Mutations in a minibinder against a Suillus Smr domain-containing protein

The target was an Smr domain-containing protein from Suillus.

Target sequence: MEEHFKQSQEAFARDERALAKQLSLKGQEHKANMVRLDKVASTKIFQENNQGLMPDTVDLHGLFVPEAKIYFGNAVRGARDCGELSLHVIVGRGNHSENNIARIKPAIQEYGRSLGLDVGVDPFNNGCLVVSLDPS

Starting binder sequence: SMSYYEKALEEIKESDDPEIKKLFEKILNKIKDSLPEPTKNRIIRYIILILKAEKQGKEEQKRKIARKLAEILRENGLTKEAEELEKLFGV

Predicted structure:
Amino acid sequence: MEEHFKQSQEAFARDERALAKQLSLKGQEHKANMVRLDKVASTKIFQENNQGLMPDTVDLHGLFVPEAKIYFGNAVRGARDCGELSLHVIVGRGNHSENNIARIKPAIQEYGRSLGLDVGVDPFNNGCLVVSLDPS
Amino acid sequence: SMSYYEKALEEIKESDDPEIKKLFEKILNKIKDSLPEPTKNRIIRYIILILKAEKQGKEEQKRKIARKLAEILRENGLTKEAEELEKLFGV
Repeated sequence: MEEHFKQSQEAFARDERALAKQLSLKGQEHKANMVRLDKVASTKIFQENNQGLMPDTVDLHGLFVPEAKIYFGNAVRGARDCGELSLHVIVGRGNHSENNIARIKPAIQEYGRSLGLDVGVDPFNNGCLVVSLDPS
Repeated sequence: SMSYYEKALEEIKESDDPEIKKLFEKILNKIKDSLPEPTKNRIIRYIILILKAEKQGKEEQKRKIARKLAEILRENGLTKEAEELEKLFGV
């Protein structure tokens, strides 16, 4: 009887470890799918928000930070190629607000300055950054 | 809060140059009801850039911005205003 319990406990423990591994692998797959979906969503948001904007303006609000940085870099290059002397970057108000997405304003400020860009806040619109594009 | 138009009027009032004030008020009045909002905002942003360069005494930067604004004004049918701008800023 006691030996029978030990064998049963060992079988249950093996099943628990197998289940935990399977749940971990499914968790990793779920995370990868969420990252992929975040990129797709950011692409759609960016396209919708930037239709009809002038070449001196880009709208990054509502994006996830990694995608916002990519689109910001592309927008800086595009505005320079068009001869613009400033880029106005809509980042939203950035309250502690709605999701961690509200981190865009400080993230773009820091990223732009790390690229050597002059990044300020629009004194007339706290939801907008102004990037000087006057290289000399 | 204020529209870009109202903010530009405040910046214009702070300029000490009456010729600059007169020209920019004229431009703002002409575009107010005649151009699409994105186009108006682009012109207004360049007006604000010139006024900031004027306050900072950055003469070369001011002339560069004025050349760009004159180009934008011509693209939008404001050729006489572009010529006035070029004459006023020496570009």

All structures and changes in binding described here were computed, not measured.

The K40R/R42Y variant was built from the starting design and was the stronger predicted binder. The starting design had no reliable pose, whereas Tyr42, in binder helix 3, now lay against target Met54, Pro55, Asp56 and Glu84 and hydrogen-bonded to Glu84. Binder Arg40 made no lasting contact, although the effects of the two mutations were not separated. This variant became the reference, the best design so far and the parent of further variants.

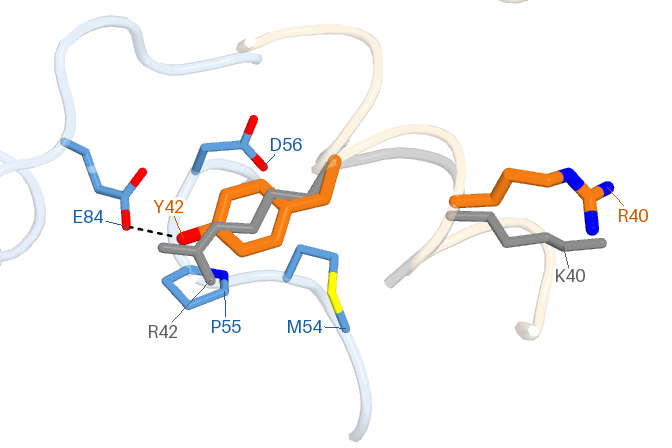
R42Y and K40R with target Met54, Pro55, Asp56 and Glu84, showing old side chains in gray, new ones in orange and target residues in blue. Throughout, dashed lines are the polar contacts of just the one model drawn; the text follows the consensus of the predictions, so the two can differ.

The predicted effect of R45P on binding was strongly unfavorable. Binder Arg45 had formed a salt bridge with target Asp56 and rested against His88, and the variant had no dependable pose. Proline lacks the charge and may also have distorted helix 3.

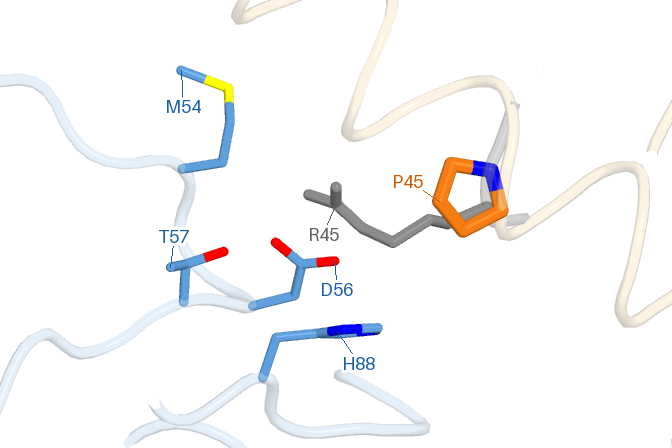
R45P overlaid on the reference pose, with target Met54, Asp56, Thr57 and His88.

The binder bearing Y4W and R45S was predicted to engage the target far less tightly than the reference. Tyr4, in binder helix 1, had hydrogen-bonded to target Asp122 and contacted Phe124. Tryptophan lacks the hydroxyl, and serine cannot form a salt bridge to target Asp56, so either mutation could explain why the pose became uncertain.

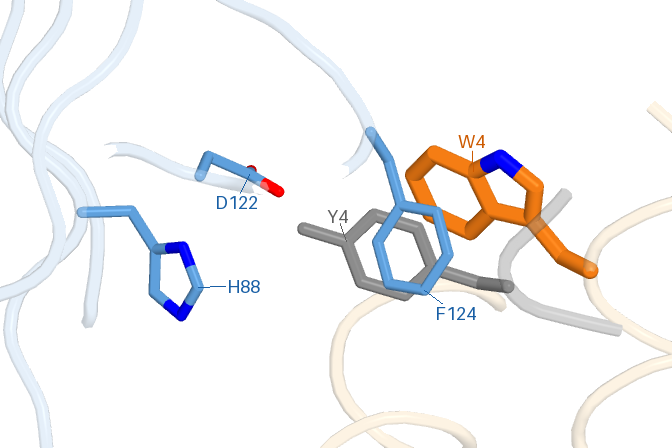
Y4W overlaid on the reference pose, with target His88, Asp122 and Phe124.

The R45K/I65L variant was much the weaker binder in the model and could not be placed reliably. Lysine retained the charge facing target Asp56 but not arginine's broad hydrogen-bonding group. Leucine reshaped the helix 4 side chain that had met target Leu85. Either difference may have mattered.

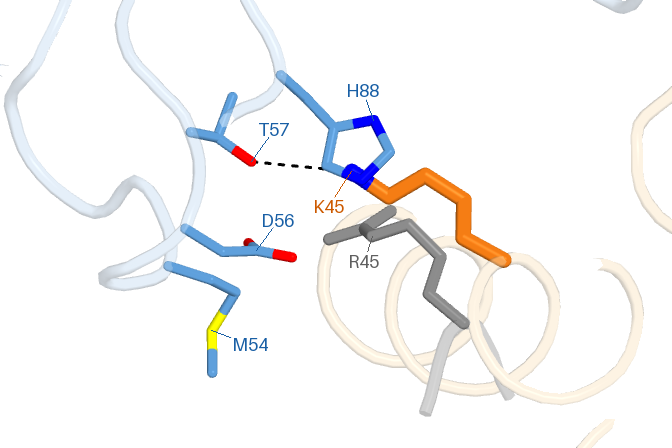
R45K with target Met54, Asp56, Thr57 and His88.

For L49Y, the computed effect was highly unfavorable. Leu49, in binder helix 3, had only grazed target Leu85 and Ser86, yet no clear binding mode survived its replacement. There was perhaps too little room for an aromatic ring.

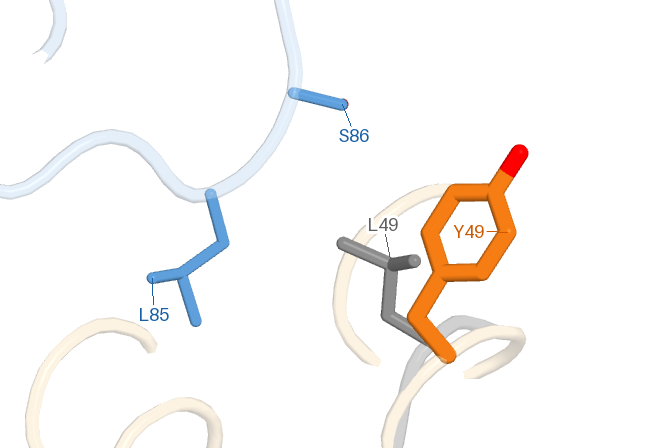
L49Y overlaid on the reference pose, with target Leu85 and Ser86.

With T39Y and I65L, the binder was expected to hold the target far less tightly. Thr39, in binder helix 3, had brushed target Met54, and binder Ile65 had rested on target Leu85. The pose became uncertain, as in the earlier variant containing I65L, but the bulky tyrosine could also have been responsible.

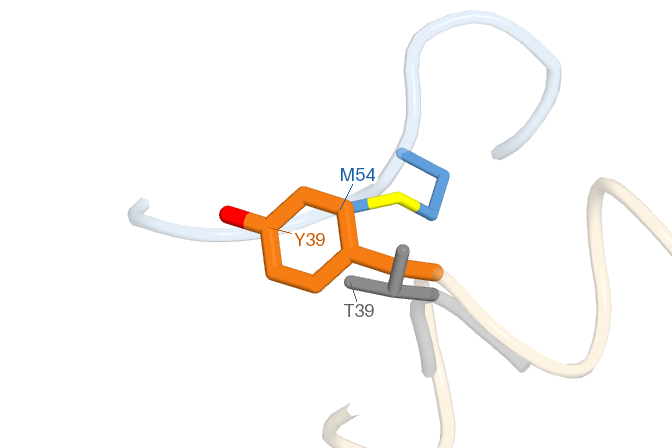
T39Y overlaid on the reference pose, with target Met54.

The M2I/K68E variant was a far weaker predicted binder, with no settled pose. Lys68, in binder helix 4, had hydrogen-bonded to the backbone of target Cys82, contacted Gly83 and formed a salt bridge with Glu84, which would probably repel a glutamate. The second mutation altered binder Met2, a loop residue lying against target Phe124.

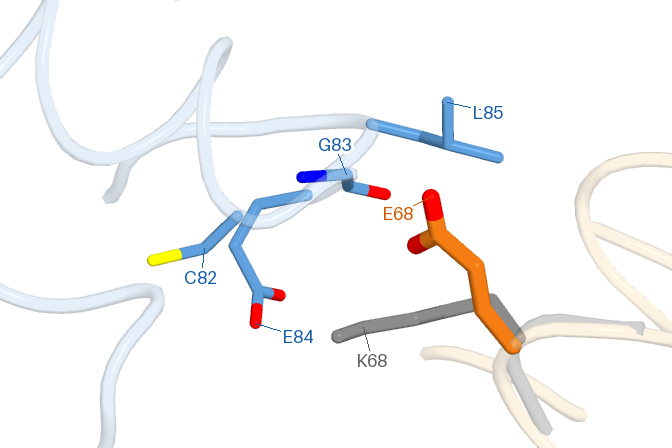
K68E overlaid on the reference pose, with target Cys82, Gly83, Glu84 and Leu85.

The modelled effect of Y42F was strongly unfavorable. Phenylalanine kept the ring but lacked the hydroxyl that had bonded to target Glu84. The loss of a reliable pose after so small a change suggested that this hydrogen bond helped anchor the binder.

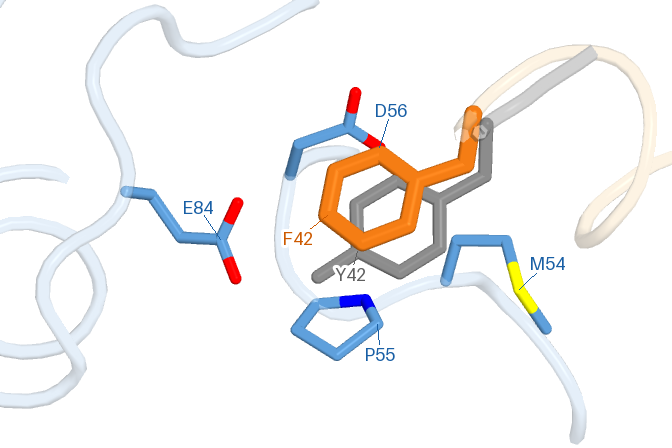
Y42F overlaid on the reference pose, with target Met54, Pro55, Asp56 and Glu84.

The binder carrying M2V and Y42W was predicted to bind much less tightly, and its placement was unresolved. Valine has less reach than methionine toward target Phe124, while the larger tryptophan probably could not reproduce tyrosine's bond to target Glu84. Neither mutation was tested alone.

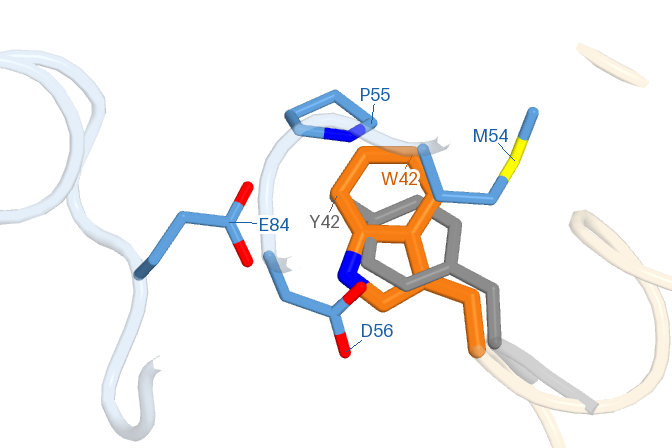
Y42W overlaid on the reference pose, with target Met54, Pro55, Asp56 and Glu84.

The K68Y variant was computed to be by far the weaker binder. No dependable pose remained without the lysine's bonds to target Glu84 and the Cys82 backbone, which suggested that this site preferred a flexible cation to a neutral ring.

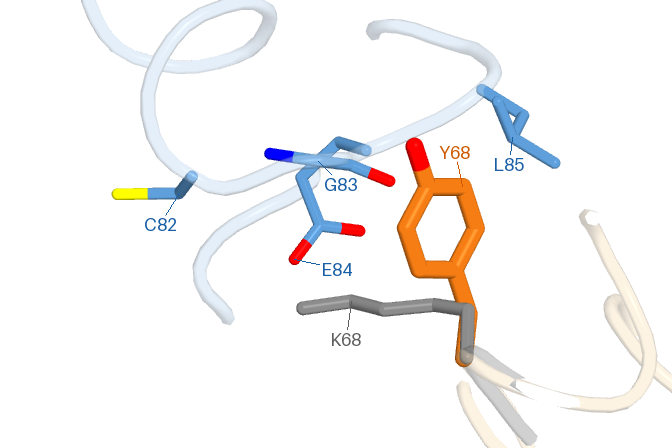
K68Y overlaid on the reference pose, with target Cys82, Gly83, Glu84 and Leu85.

Together, Y42F and K58E had a highly unfavorable predicted effect and left the pose undefined. Lys58, in a binder loop, had made only glancing contact with target Ser136. Removing the hydroxyl of binder Tyr42 had already caused a large loss alone, so little could be inferred about K58E.

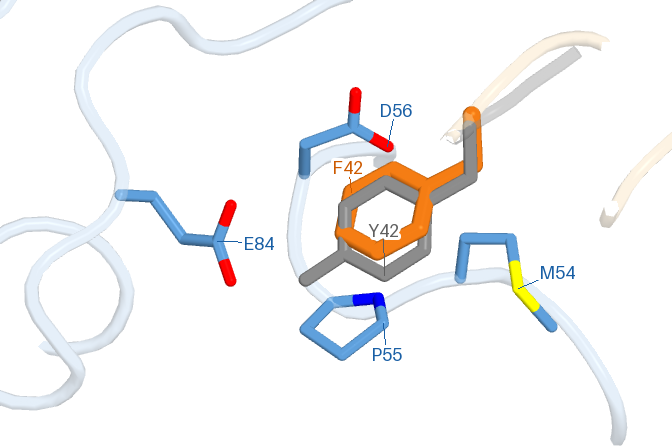
Y42F overlaid on the reference pose, with target Met54, Pro55, Asp56 and Glu84.

The binder bearing T39V was predicted to engage the target far more tightly than the reference. Where threonine had only skimmed target Met54, valine packed against it. Exchanging a hydroxyl for a methyl group preserved size and branching, and probably gave the nonpolar methionine a better partner. This variant became the reference.

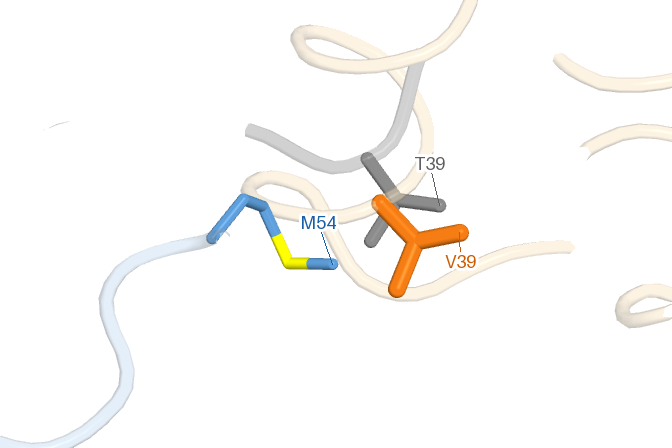
T39V with target Met54.

The Y42M variant, built from this new reference, was a much weaker predicted binder and had no reliable pose. Methionine offered neither a flat ring for target Met54, Pro55 and Asp56 nor a hydroxyl for Glu84, so hydrophobicity alone appeared insufficient.

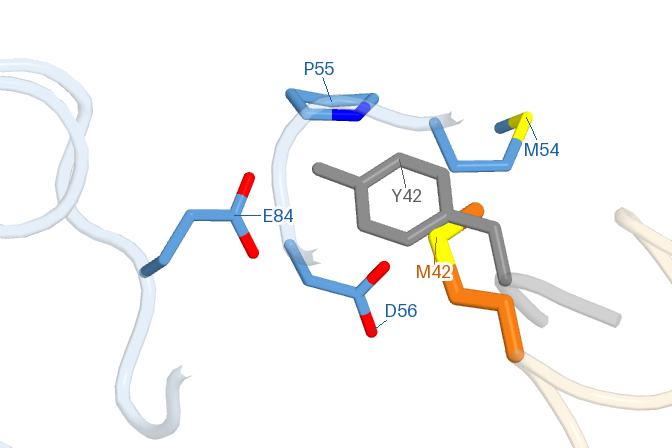
Y42M with target Met54, Pro55, Asp56 and Glu84.

The computed effect of K7I with I65W was strongly unfavorable. Lys7, in binder helix 1, had formed a salt bridge with target Asp122 and lain against Phe124. Isoleucine removed that charge, and tryptophan may have crowded target Leu85. Either could have left the binder without a clear placement.

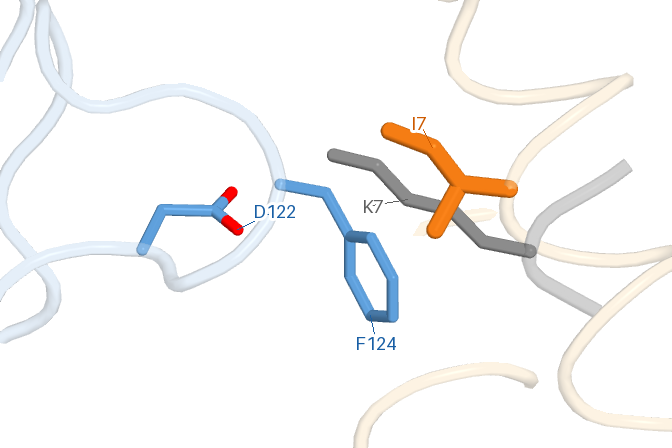
K7I with target Asp122 and Phe124.

With R45I and L49M, modelled binding was far less tight and the pose uncertain. In the reference, binder Arg45 paired with target Asp56, hydrogen-bonded to Thr57 and contacted His88, while binder Leu49 sat against target Leu85. Isoleucine could not supply those polar bonds, although the methionine may also have contributed to the loss.

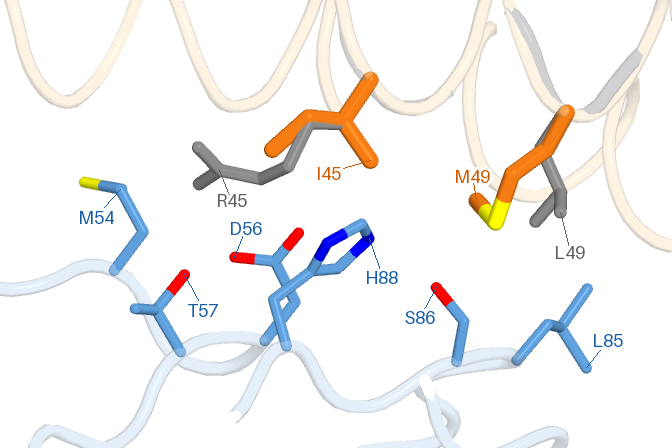
R45I and L49M overlaid on the reference pose, with target Met54, Asp56, Thr57, Leu85, Ser86 and His88.

The Y42K/K64I variant was predicted to be much the weaker binder, with no defined binding mode. It lacked both the tyrosine ring and the salt bridge from Lys64, in binder helix 4, to target Asp134. A positive charge near target Asp56 and Glu84 apparently did not compensate.

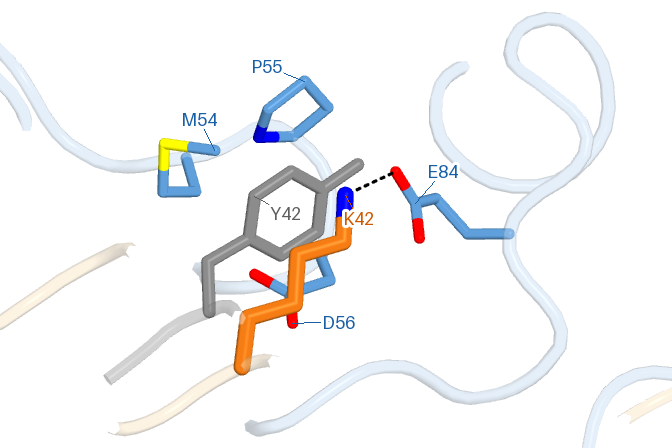
Y42K with target Met54, Pro55, Asp56 and Glu84.

For K64R with I65V, the predicted effect was favorable. Binder Arg64 kept the salt bridge to target Asp134 and also reached Pro135. The smaller Val65 still met target Leu85, and binder Gln61 gained contact with target Asp134. Longer reach at position 64 or an easier fit at 65 may have helped, and both mutations passed into the reference.

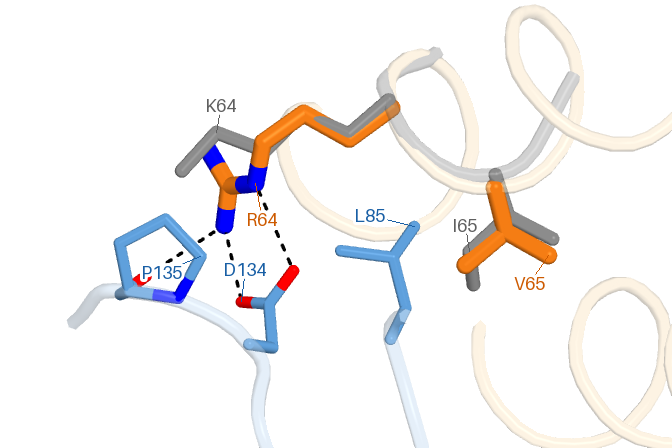
K64R and I65V with target Leu85, Asp134 and Pro135.

The binder bearing L49A and V65I was expected to engage the target far less tightly than the reference. Binder Ala49 scarcely reached target Leu85, while the restored Ile65 still packed against it. Binder Gln61 gained a hydrogen bond to target Asp134, but binder Pro38 lost its packing with target Met54, and binder Arg45 its hydrogen bond to target Thr57. Shortening residue 49 plausibly loosened helix 3 from the target, although the reversion at 65 may have contributed.

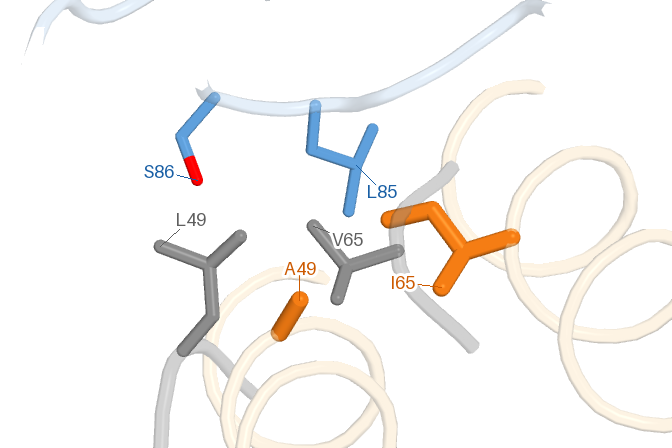
L49A and V65I with target Leu85 and Ser86.

The best design carried T39V, K40R, R42Y, K64R and I65V. It had a confidently modelled interface and was predicted to bind far better than the starting design.

Final binder sequence: SMSYYEKALEEIKESDDPEIKKLFEKILNKIKDSLPEPVRNYIIRYIILILKAEKQGKEEQKRRVARKLAEILRENGLTKEAEELEKLFGV

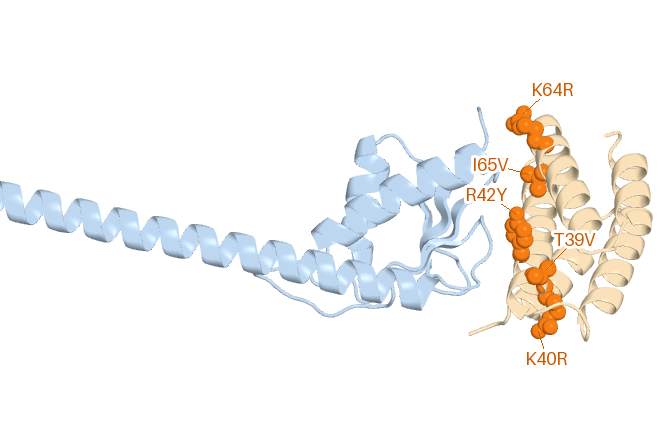
The final complex, with the target in pale blue, the binder in pale orange and side chains that differ from the start as orange spheres.

The predictions favored an interface carried by binder helices 3 and 4, with polar side chains matched to the target's acidic residues: Tyr42, Tyr46 and Lys68 to target Glu84, Arg45 to target Asp56, and Arg64 to target Asp134. They also favored moderately sized nonpolar residues, with binder Pro38 and Val39 against target Met54, and binder Leu49 and Val65 against target Leu85. From binder helix 1, Tyr4 bonded to target Asp122 and Lys7 lay against target Phe124. Single mutations argued against losing the tyrosine hydroxyl at binder position 42, keeping a polar threonine at 39, or placing proline at 45 or tyrosine at 49 or 68. Paired mutations argued, less conclusively, against removing the positive charge at 7 or 64, reversing it at 68, replacing arginine at 45 even with lysine, shrinking residue 49, or placing leucine or tryptophan at 65.